Antibody Fv design against a putative endonuclease from Bacteroidota

The site on this putative Bacteroidota endonuclease posed a problem of mixed chemistry. Aromatic and aliphatic side chains lay among charged residues and backbone groups, spread over strands, helices and loops. An antibody had to cover the nonpolar patches while finding partners for any polar groups it buried. All structures and binding effects described here are computational estimates that experiments would have to confirm.

Target sequence, possibly one domain of the protein: MNFVVYILFSASLGKYYVGQTQDLEVRLQQHNSGRGKFTSTGAPWAVVHQQTFATRAEAVRLETTIKKRGIRRYLEAI

Starting Fv: VH: QVQLVQSGAEVKKPGSSVKVSCKASGYTFTDHYINWVRQAPGQGLEWMGRVFPEKGDTDYAEKFKKRVTITADKSTSTAYMELSSLRSEDTAVYYCARLSGYPGGKLYWGQGTLVTVSS VL: EIVLTQSPDFQSVTPKEKVTITCSANSAIYNIYWYQQKPDQSPKLWVHGTFLLASGVPSRFSGSGSGTDFTLTINSLEAEDAATYYCHHRGNDSSTFGGGTKVEIK

Predicted starting complex, target first:
């Protein structure tokens, strides 16, 4: 199984978003179609980072780390 | 501000090893990956690997995995790249770099270290 | 491991004409970077997030693509755009550059 942690950026909003999914293509289409409550105004969202894990626990740990540290600070480190 | 300063050019014989240093200043050394990228004369860029200095975690390109060792010394804020079993096709300029290039971030490259491998 | 193949290796283009550079991956990816490198200089970040121009990059540049096929476009070539362009992918624990595309003024 593949669990994907991804980071998006909206140039129009100047905002980052971090999420987790098992199907990034579908999730990205949802974000860019405006169907999601949290992404309805920021399309198009660019994928600026992704990491794939075998387990949900690994993905949750990374997502939590990114949110706590700050998405921009995390991206600058890697 | 941010600086990556590399060791000087080297001339090596086939079969030997080279160790290039990269001294970092102007930022918190333990917070950022240092990448190593090489460029042979007239050729493209090749990513070799990287190190995260806090714990010394490394990632290597498959092409170099058996011959490269990348390390970091936190006490001197210096990263190292050692390439063994040198061949003539290893002649290149070797760069250390911070490749974090997302909004608000910048790329930082060392000045490059020419390594020439000749008999 | 991701392999990136750029095309063409070289273009000589008349000023003001359109330049198209392609980057093909051996399997689907979601993000590509583009770098510009001039002779005797270190590479500069040019595009990130597939289509987001880096700071200071002129609007005549655009990035696009998805899946395995990505494109950098210069809609009207200027003299200062003569350089080598590289695509770049960053995975979990690896990174890969394309072979480069050299663009010259005809």
């Amino acid at each position: 199984m593949n669990f994907v942690v991804y980071i998006l950026f909206s140039a129009s909003l100047g905002k980052y978003y971090v999420g987790q999914t098992q199907d990034l293509e579908v999730r990205l289409q949802q974000h860019n179609s405006g169907r999601g409550k949290f992404t309805s105004t920021g399309a198009p969202w660019a994928v600026v980072h992704q990491q794939t894990f075998a387990t949900r626990a690994e993905a949750v740990r990374l997502e939590t780390t990114i949110k706590k540290r700050g998405i921009r600070r995390y991206l600058e480190a890697i | 501000q941010v600086q990556l300063v590399q060791s000087g050019a080297e001339v090596k014989k086939p079969g030997s090893s080279v160790k290039v240093s990269c001294k970092a200043s102007g930022y918190t050394f333990t917070d950022h990956y240092i990448n190593w990228v090489r460029q042979a004369p007239g050729q493209g860029l090749e990513w070799m690997g990287r190190v995260f200095p806090e714990k010394g975690d490394t990632d290597y390109a498959e092409k170099f995995k058996k011959r490269v060792t990348i390390t970091a010394d936190k006490s001197t804020s210096t990263a190292y790249m050692e390439l063994s079993s040198l061949r003539s096709e290893d002649t290149a300029v070797y760069y250390c770099a911070r490749l974090s290039g997302y909004p608000g971030g910048k790329l930082y490259w060392g000045q490059g270290t020419l390594v020439t491998v000749s008999s | 491991e991701i392999v990136l193949t750029q095309s063409p290796d070289f273009q000589s283009v008349t000023p003001k004409e359109k330049v198209t550079i392609t980057c093909s991956a051996n399997s689907a990816i979601y993000n590509i970077y583009w770098y510009q490198q001039k002779p005797d200089q270190s590479p500069k970040l040019w595009v990130h997030g597939t289509f987001l121009l880096a700071s200071g990059v002129p609007s005549r540049f655009s990035g696009s693509g998805s899946g395995t096929d990505f494109t950098l476009t210069i809609n009207s070539l200027e003299a200062e755009d003569a350089a080598t362009y590289y695509c770049h992918h960053r995975g979990n624990d690896s990174s890969t550059f394309g072979g480069g595309t050299k663009v010259e003024i005809k």

Numbering is sequential along each chain and follows no antibody scheme. Binder residues are marked VH or VL, and unmarked residues belong to the target. Each trial modified the template, meaning the best design up to that point.

Trial 1 combined VH H32L + VL F51W, and the variant was predicted to associate less readily than the starting design. VH Leu32 still lay against Glu76 and Ala77 but could not make the histidine's hydrogen bond to the Glu76 backbone. VL Trp51 covered Pro44, Trp45 and Ala46, as the phenylalanine had. The missing bond was a plausible cause, although the pairing left the blame unassigned.

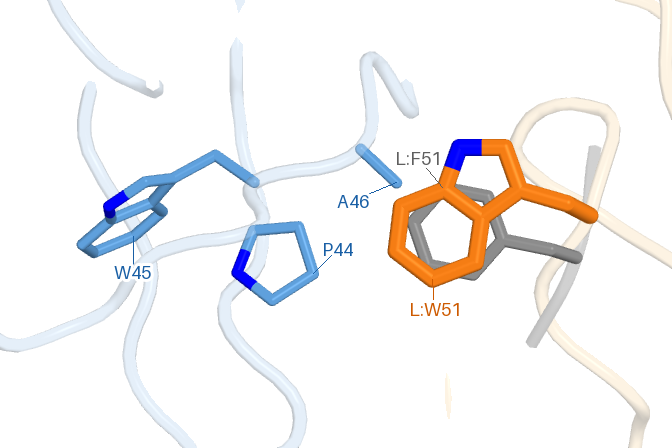
VL F51W beside target Pro44, Trp45 and Ala46, with the old side chain gray, the new one orange and target residues blue. These views use one predicted model apiece and draw its polar contacts as dashes; some don't hold up in repeat predictions, and the text doesn't count them.

In trial 2, VL N31L left predicted engagement essentially unchanged. The leucine extended the asparagine's contact with Val47 to Val48, while neighboring VL Tyr30 lost touch with Glu25 and Val47. Gain and loss may have cancelled, and the template stayed.

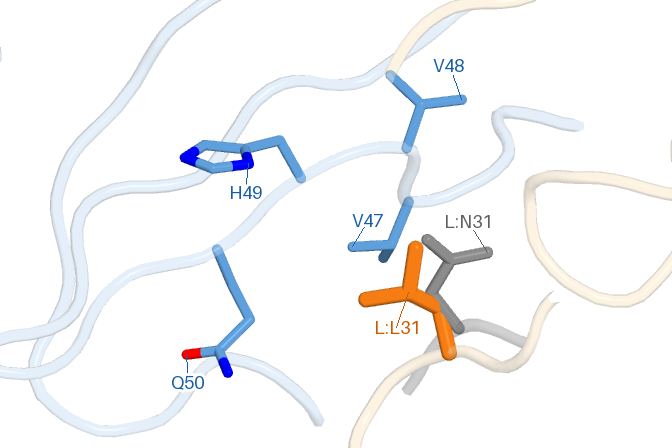
VL N31L near target Val47, Val48, His49 and Gln50.

With VH Y102R, in trial 3, the complex was expected to be more stable. The tyrosine had rested on Leu75 alone, whereas the arginine also reached Arg72 and Glu76 and formed a salt bridge with the latter. Nearby, VH Ser100 gained a hydrogen bond to Glu76, and VH Gly101 a backbone hydrogen bond with Leu75. This closer attachment to the helix apparently outweighed any repulsion from Arg72. The variant became the template.

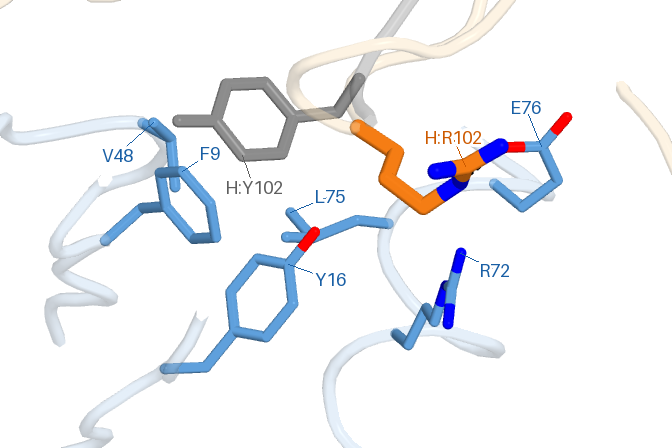
VH Y102R among target Phe9, Tyr16, Val48, Arg72, Leu75 and Glu76.

Trial 4 placed VH G105P in the template and left computed binding about where it was. The glycine had only grazed Glu76, and the proline made no lasting contact. VL Asn31 shifted from Val47 toward Val48, while the VH Ser100 bond to Glu76 and the VH Pro103 contact with Val48 lapsed. Proline seemed tolerable at this peripheral position but was not retained.

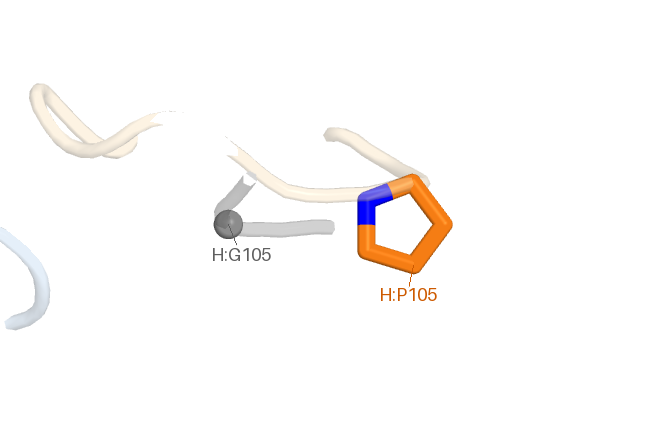
VH G105P, with the old binder laid onto the new pose and no target residue close enough to draw.

The VL L52G variant of trial 5 was predicted to associate far less readily. The leucine had packed against Ala46, and glycine left nothing to fill that space. Contacts of VL Tyr30 with Glu25, VL Asn31 with Val47 and VL Phe51 with Pro44 also disappeared. The spread of these losses suggested that the leucine helped seat the whole light chain.

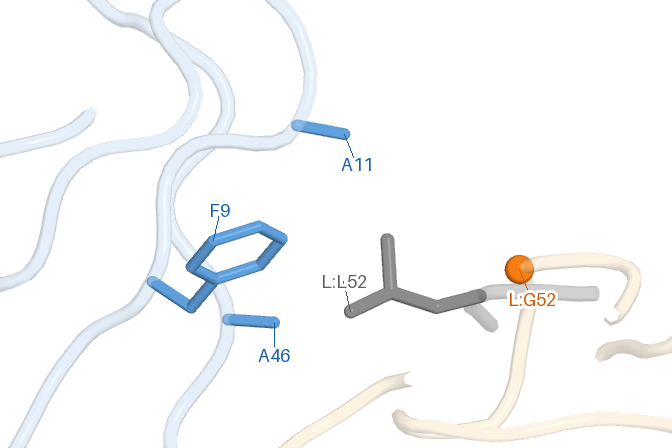
VL L52G near target Phe9, Ala11 and Ala46.

Predicted engagement intensified with VH P103V in trial 6. The proline had touched Phe9, Tyr16 and Val48. Valine gave up Val48 but kept the aromatic contacts and hydrogen-bonded to Tyr16 through its backbone. Unlike proline, valine has a backbone NH and allows the chain more freedom, which may have improved the fit. VL Asn31 also traded its bond to the Val47 backbone for packing on Val48, and VL Phe51 lost Trp45. The substitution was carried forward.

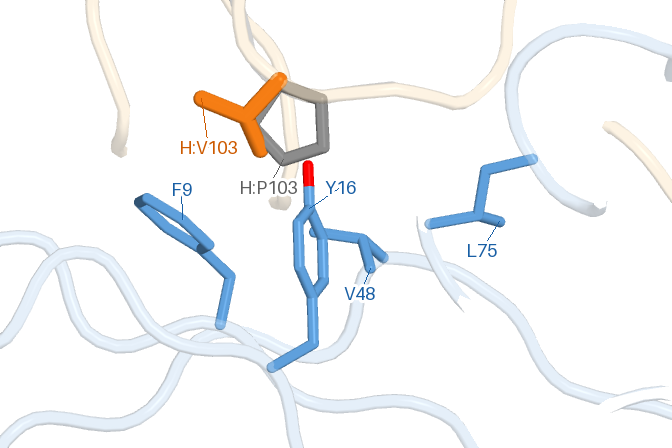
VH P103V beside target Phe9, Tyr16, Val48 and Leu75.

Trial 7 paired VH R102Y + VL N92D, and the modelled complex was about as stable as before. The restored tyrosine lacked the salt bridge but now packed against Tyr16, Arg72, Leu75 and Glu76, a broader footprint than it had originally. VH Arg98 and VH Ser100 also lost their polar links to Glu76. VL Asp92 preserved the asparagine's contact with Gln51 and hydrogen bond to the Thr52 backbone. Packing may have compensated for the lost polar contacts, though the two substitutions could have offset each other. Neither was kept.

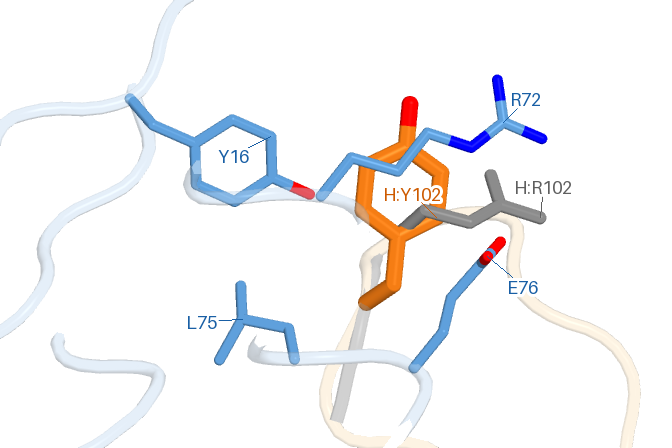
VH R102Y with target Tyr16, Arg72, Leu75 and Glu76.

VL N31D, in trial 8, shifted predicted binding unfavorably. The asparagine had touched Val47 and Val48 and hydrogen-bonded to the Val48 backbone, but aspartate kept only the Val47 contact. Since leucine had been tolerated on an earlier template, the likelier problem was an unpaired charge against a nonpolar strand, more than the lost bond itself.

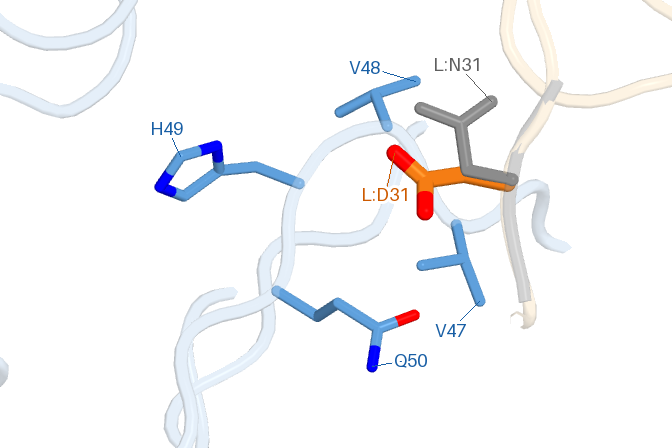
VL N31D near target Val47, Val48, His49 and Gln50.

In trial 9, the VH L99Y variant was predicted to associate about as readily as the template. Leucine and tyrosine alike only brushed Glu76 and Ile78, so the ring found no new surface. VL Asn31 regained its bond to the Val47 backbone and VL Phe51 its contact with Trp45, without evident benefit. The leucine stayed.

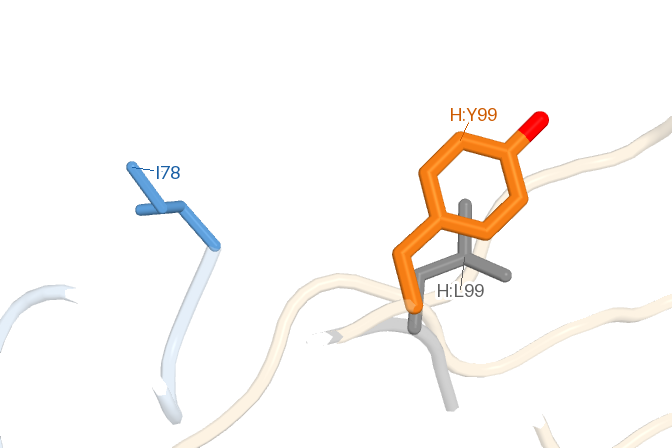
VH L99Y near target Ile78.

Computed engagement waned sharply with VH S100K in trial 10. The serine had hydrogen-bonded to Glu76. Lysine did not pair with that acid, reaching instead to hydrogen-bond with His49 and the Val48 backbone and to lie against His49 and Ile78. The VH Arg98 salt bridge, the VH Gly101 bond with Leu75 and the VH Arg102 contact with Arg72 were all lost. The long side chain probably displaced the loop from the helix, at a cost its new bonds could not repay.

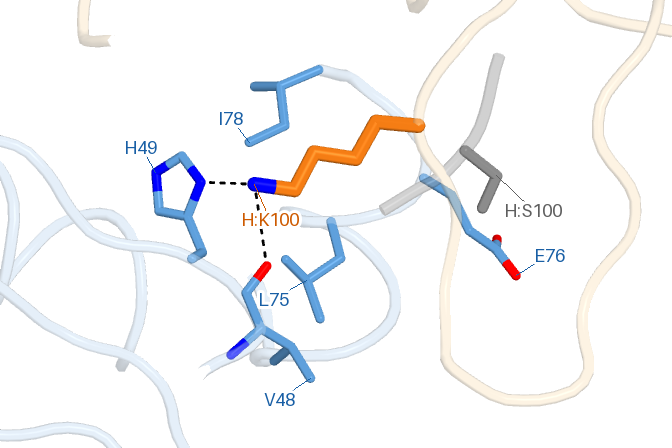
VH S100K among target Val48, His49, Leu75, Glu76 and Ile78.

Given VL Y30T, in trial 11, the complex was expected to be less stable. The tyrosine had spanned Leu24, Glu25, Val47 and Gln50. Threonine added a hydrogen bond to Gln50 but fell short of Glu25, and VL Asn31 no longer packed on Val48. Broad coverage by the ring appeared to be worth more than the added bond.

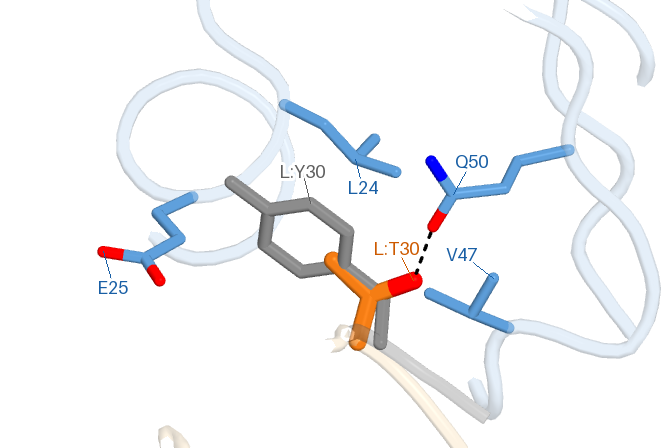
VL Y30T beside target Leu24, Glu25, Val47 and Gln50.

VH L99V, in trial 12, made no clear difference to predicted binding and was set aside. Valine remained at the fringe of Glu76 and Ile78, like the leucine, and neighboring contacts changed only modestly. With larger and smaller side chains both tolerated, this position seemed to contribute little directly.

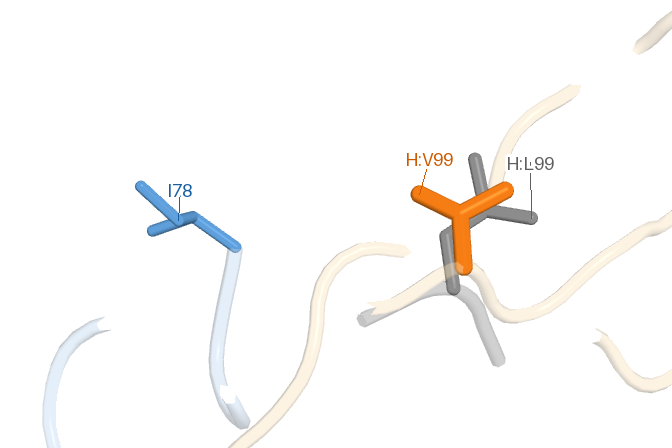
VH L99V near target Ile78.

Trial 13 introduced VH G101A + VH L107M, and the variant was predicted to associate more readily. Alanine kept the glycine's backbone hydrogen bond with Leu75 and added packing against Leu75 and Ile78. Neither leucine nor methionine at VH position 107 made steady contact with the target. A methyl group filling a small nonpolar gap was the visible explanation, but an indirect contribution from the methionine could not be excluded. Both entered the template.

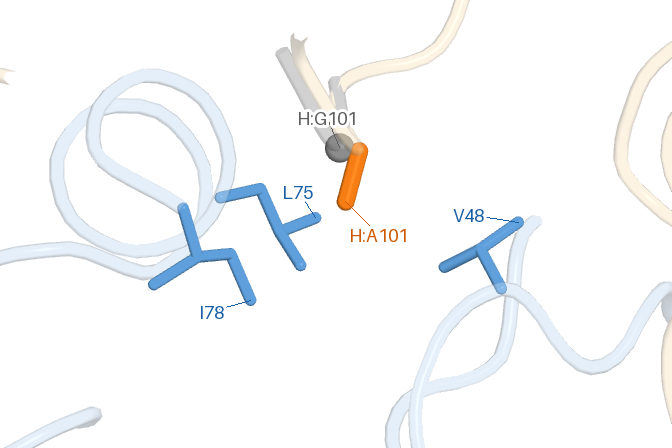
VH G101A beside target Val48, Leu75 and Ile78.

Modelled engagement persisted at about the same level with VH R102N in trial 14. Asparagine gave up the salt bridge and the Arg72 contact, but hydrogen-bonded to Tyr16 and Glu76 and still packed on Leu75 and Glu76. Together with trial 7, this suggested that reaching Glu76 mattered more than carrying a positive charge. The arginine remained.

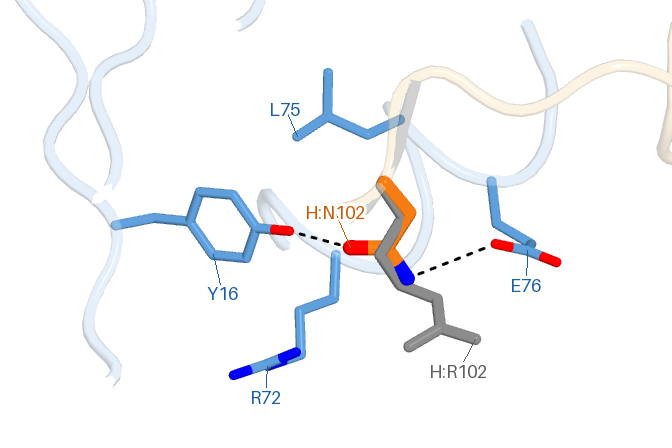
VH R102N with target Tyr16, Arg72, Leu75 and Glu76.

With VL F51R, in trial 15, the computed complex was less stable. The phenylalanine had lain across Pro44, Trp45 and Ala46, whereas the arginine found no lasting contact. This largely nonpolar patch presumably offered a flexible, charged side chain nothing to pair with.

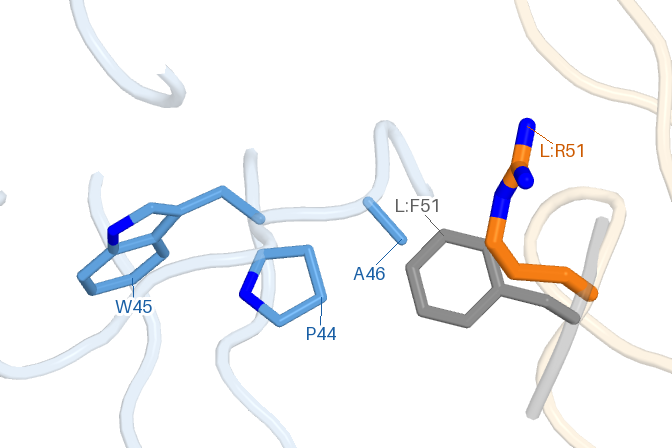
VL F51R near target Pro44, Trp45 and Ala46.

Trial 16, VL R90F, moved predicted binding in an unfavorable direction. The arginine's hydrogen bond to the Ile78 backbone gave way to ring packing on that residue. VH Ala101 lost its contact with Ile78, VH Val103 its packing on Tyr16, and VL Tyr30 its packing on Gln50. New hydrogen bonds from VL Tyr30 to Gln50 and VL Tyr33 to Val48 did not make up the difference. Ile78 seemed better served by a polar partner at this position.

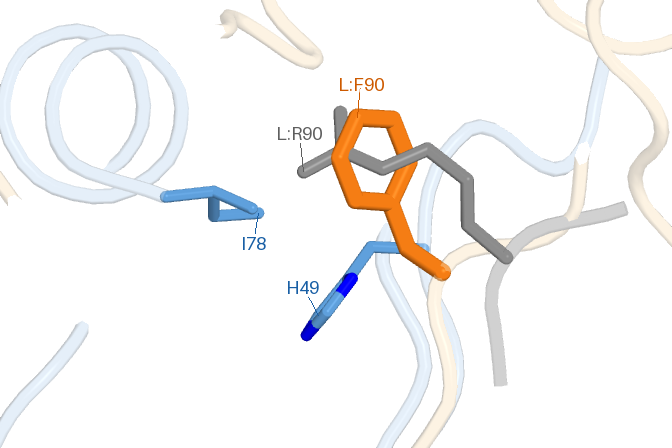
VL R90F near target His49 and Ile78.

The best design came from trial 13 and carried VH G101A + VH Y102R + VH P103V + VH L107M, all in CDR-H3, with VL unchanged. It was predicted to bind far better than the starting Fv, and its interface was modelled with confidence.

Final Fv: VH: QVQLVQSGAEVKKPGSSVKVSCKASGYTFTDHYINWVRQAPGQGLEWMGRVFPEKGDTDYAEKFKKRVTITADKSTSTAYMELSSLRSEDTAVYYCARLSARVGGKMYWGQGTLVTVSS VL: EIVLTQSPDFQSVTPKEKVTITCSANSAIYNIYWYQQKPDQSPKLWVHGTFLLASGVPSRFSGSGSGTDFTLTINSLEAEDAATYYCHHRGNDSSTFGGGTKVEIK

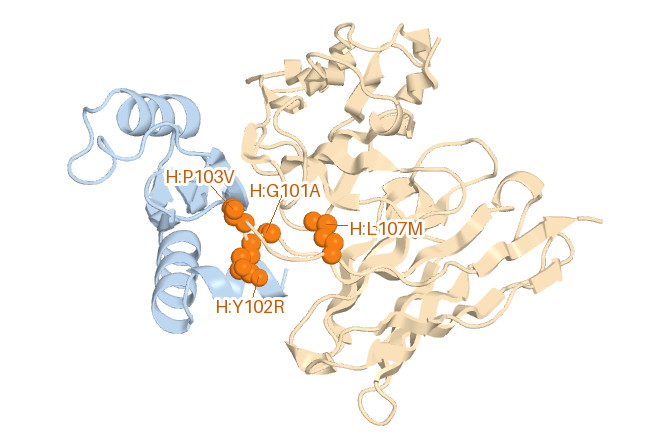
The whole final complex, with the target pale blue, the binder pale orange and side chains that differ from the start shown as orange spheres.

Overall, the predictions favored a CDR-H3 fitted closely against Leu75, Glu76 and Ile78. That meant a small polar residue at VH 100, alanine at VH 101 (tested only alongside VH Met107), and a side chain reaching Glu76 at VH 102, where arginine and asparagine performed similarly. At VH 103 they preferred valine to proline against Phe9 and Tyr16. VH Arg98, VH His32 and VH Tyr33 completed the contacts with this end of the target, while VH 99 and VH 105 were permissive.

On the light chain, the predictions favored nonpolar coverage from VL Tyr30, VL Phe51 and VL Leu52, an uncharged residue at VL 31, and the hydrogen bond from VL Arg90 to the Ile78 backbone. They argued against lengthening VH 100 to lysine, trimming VL 30 or VL 52, putting a ring at VL 90, or placing unpaired charges against the stretch from Pro44 to Val48.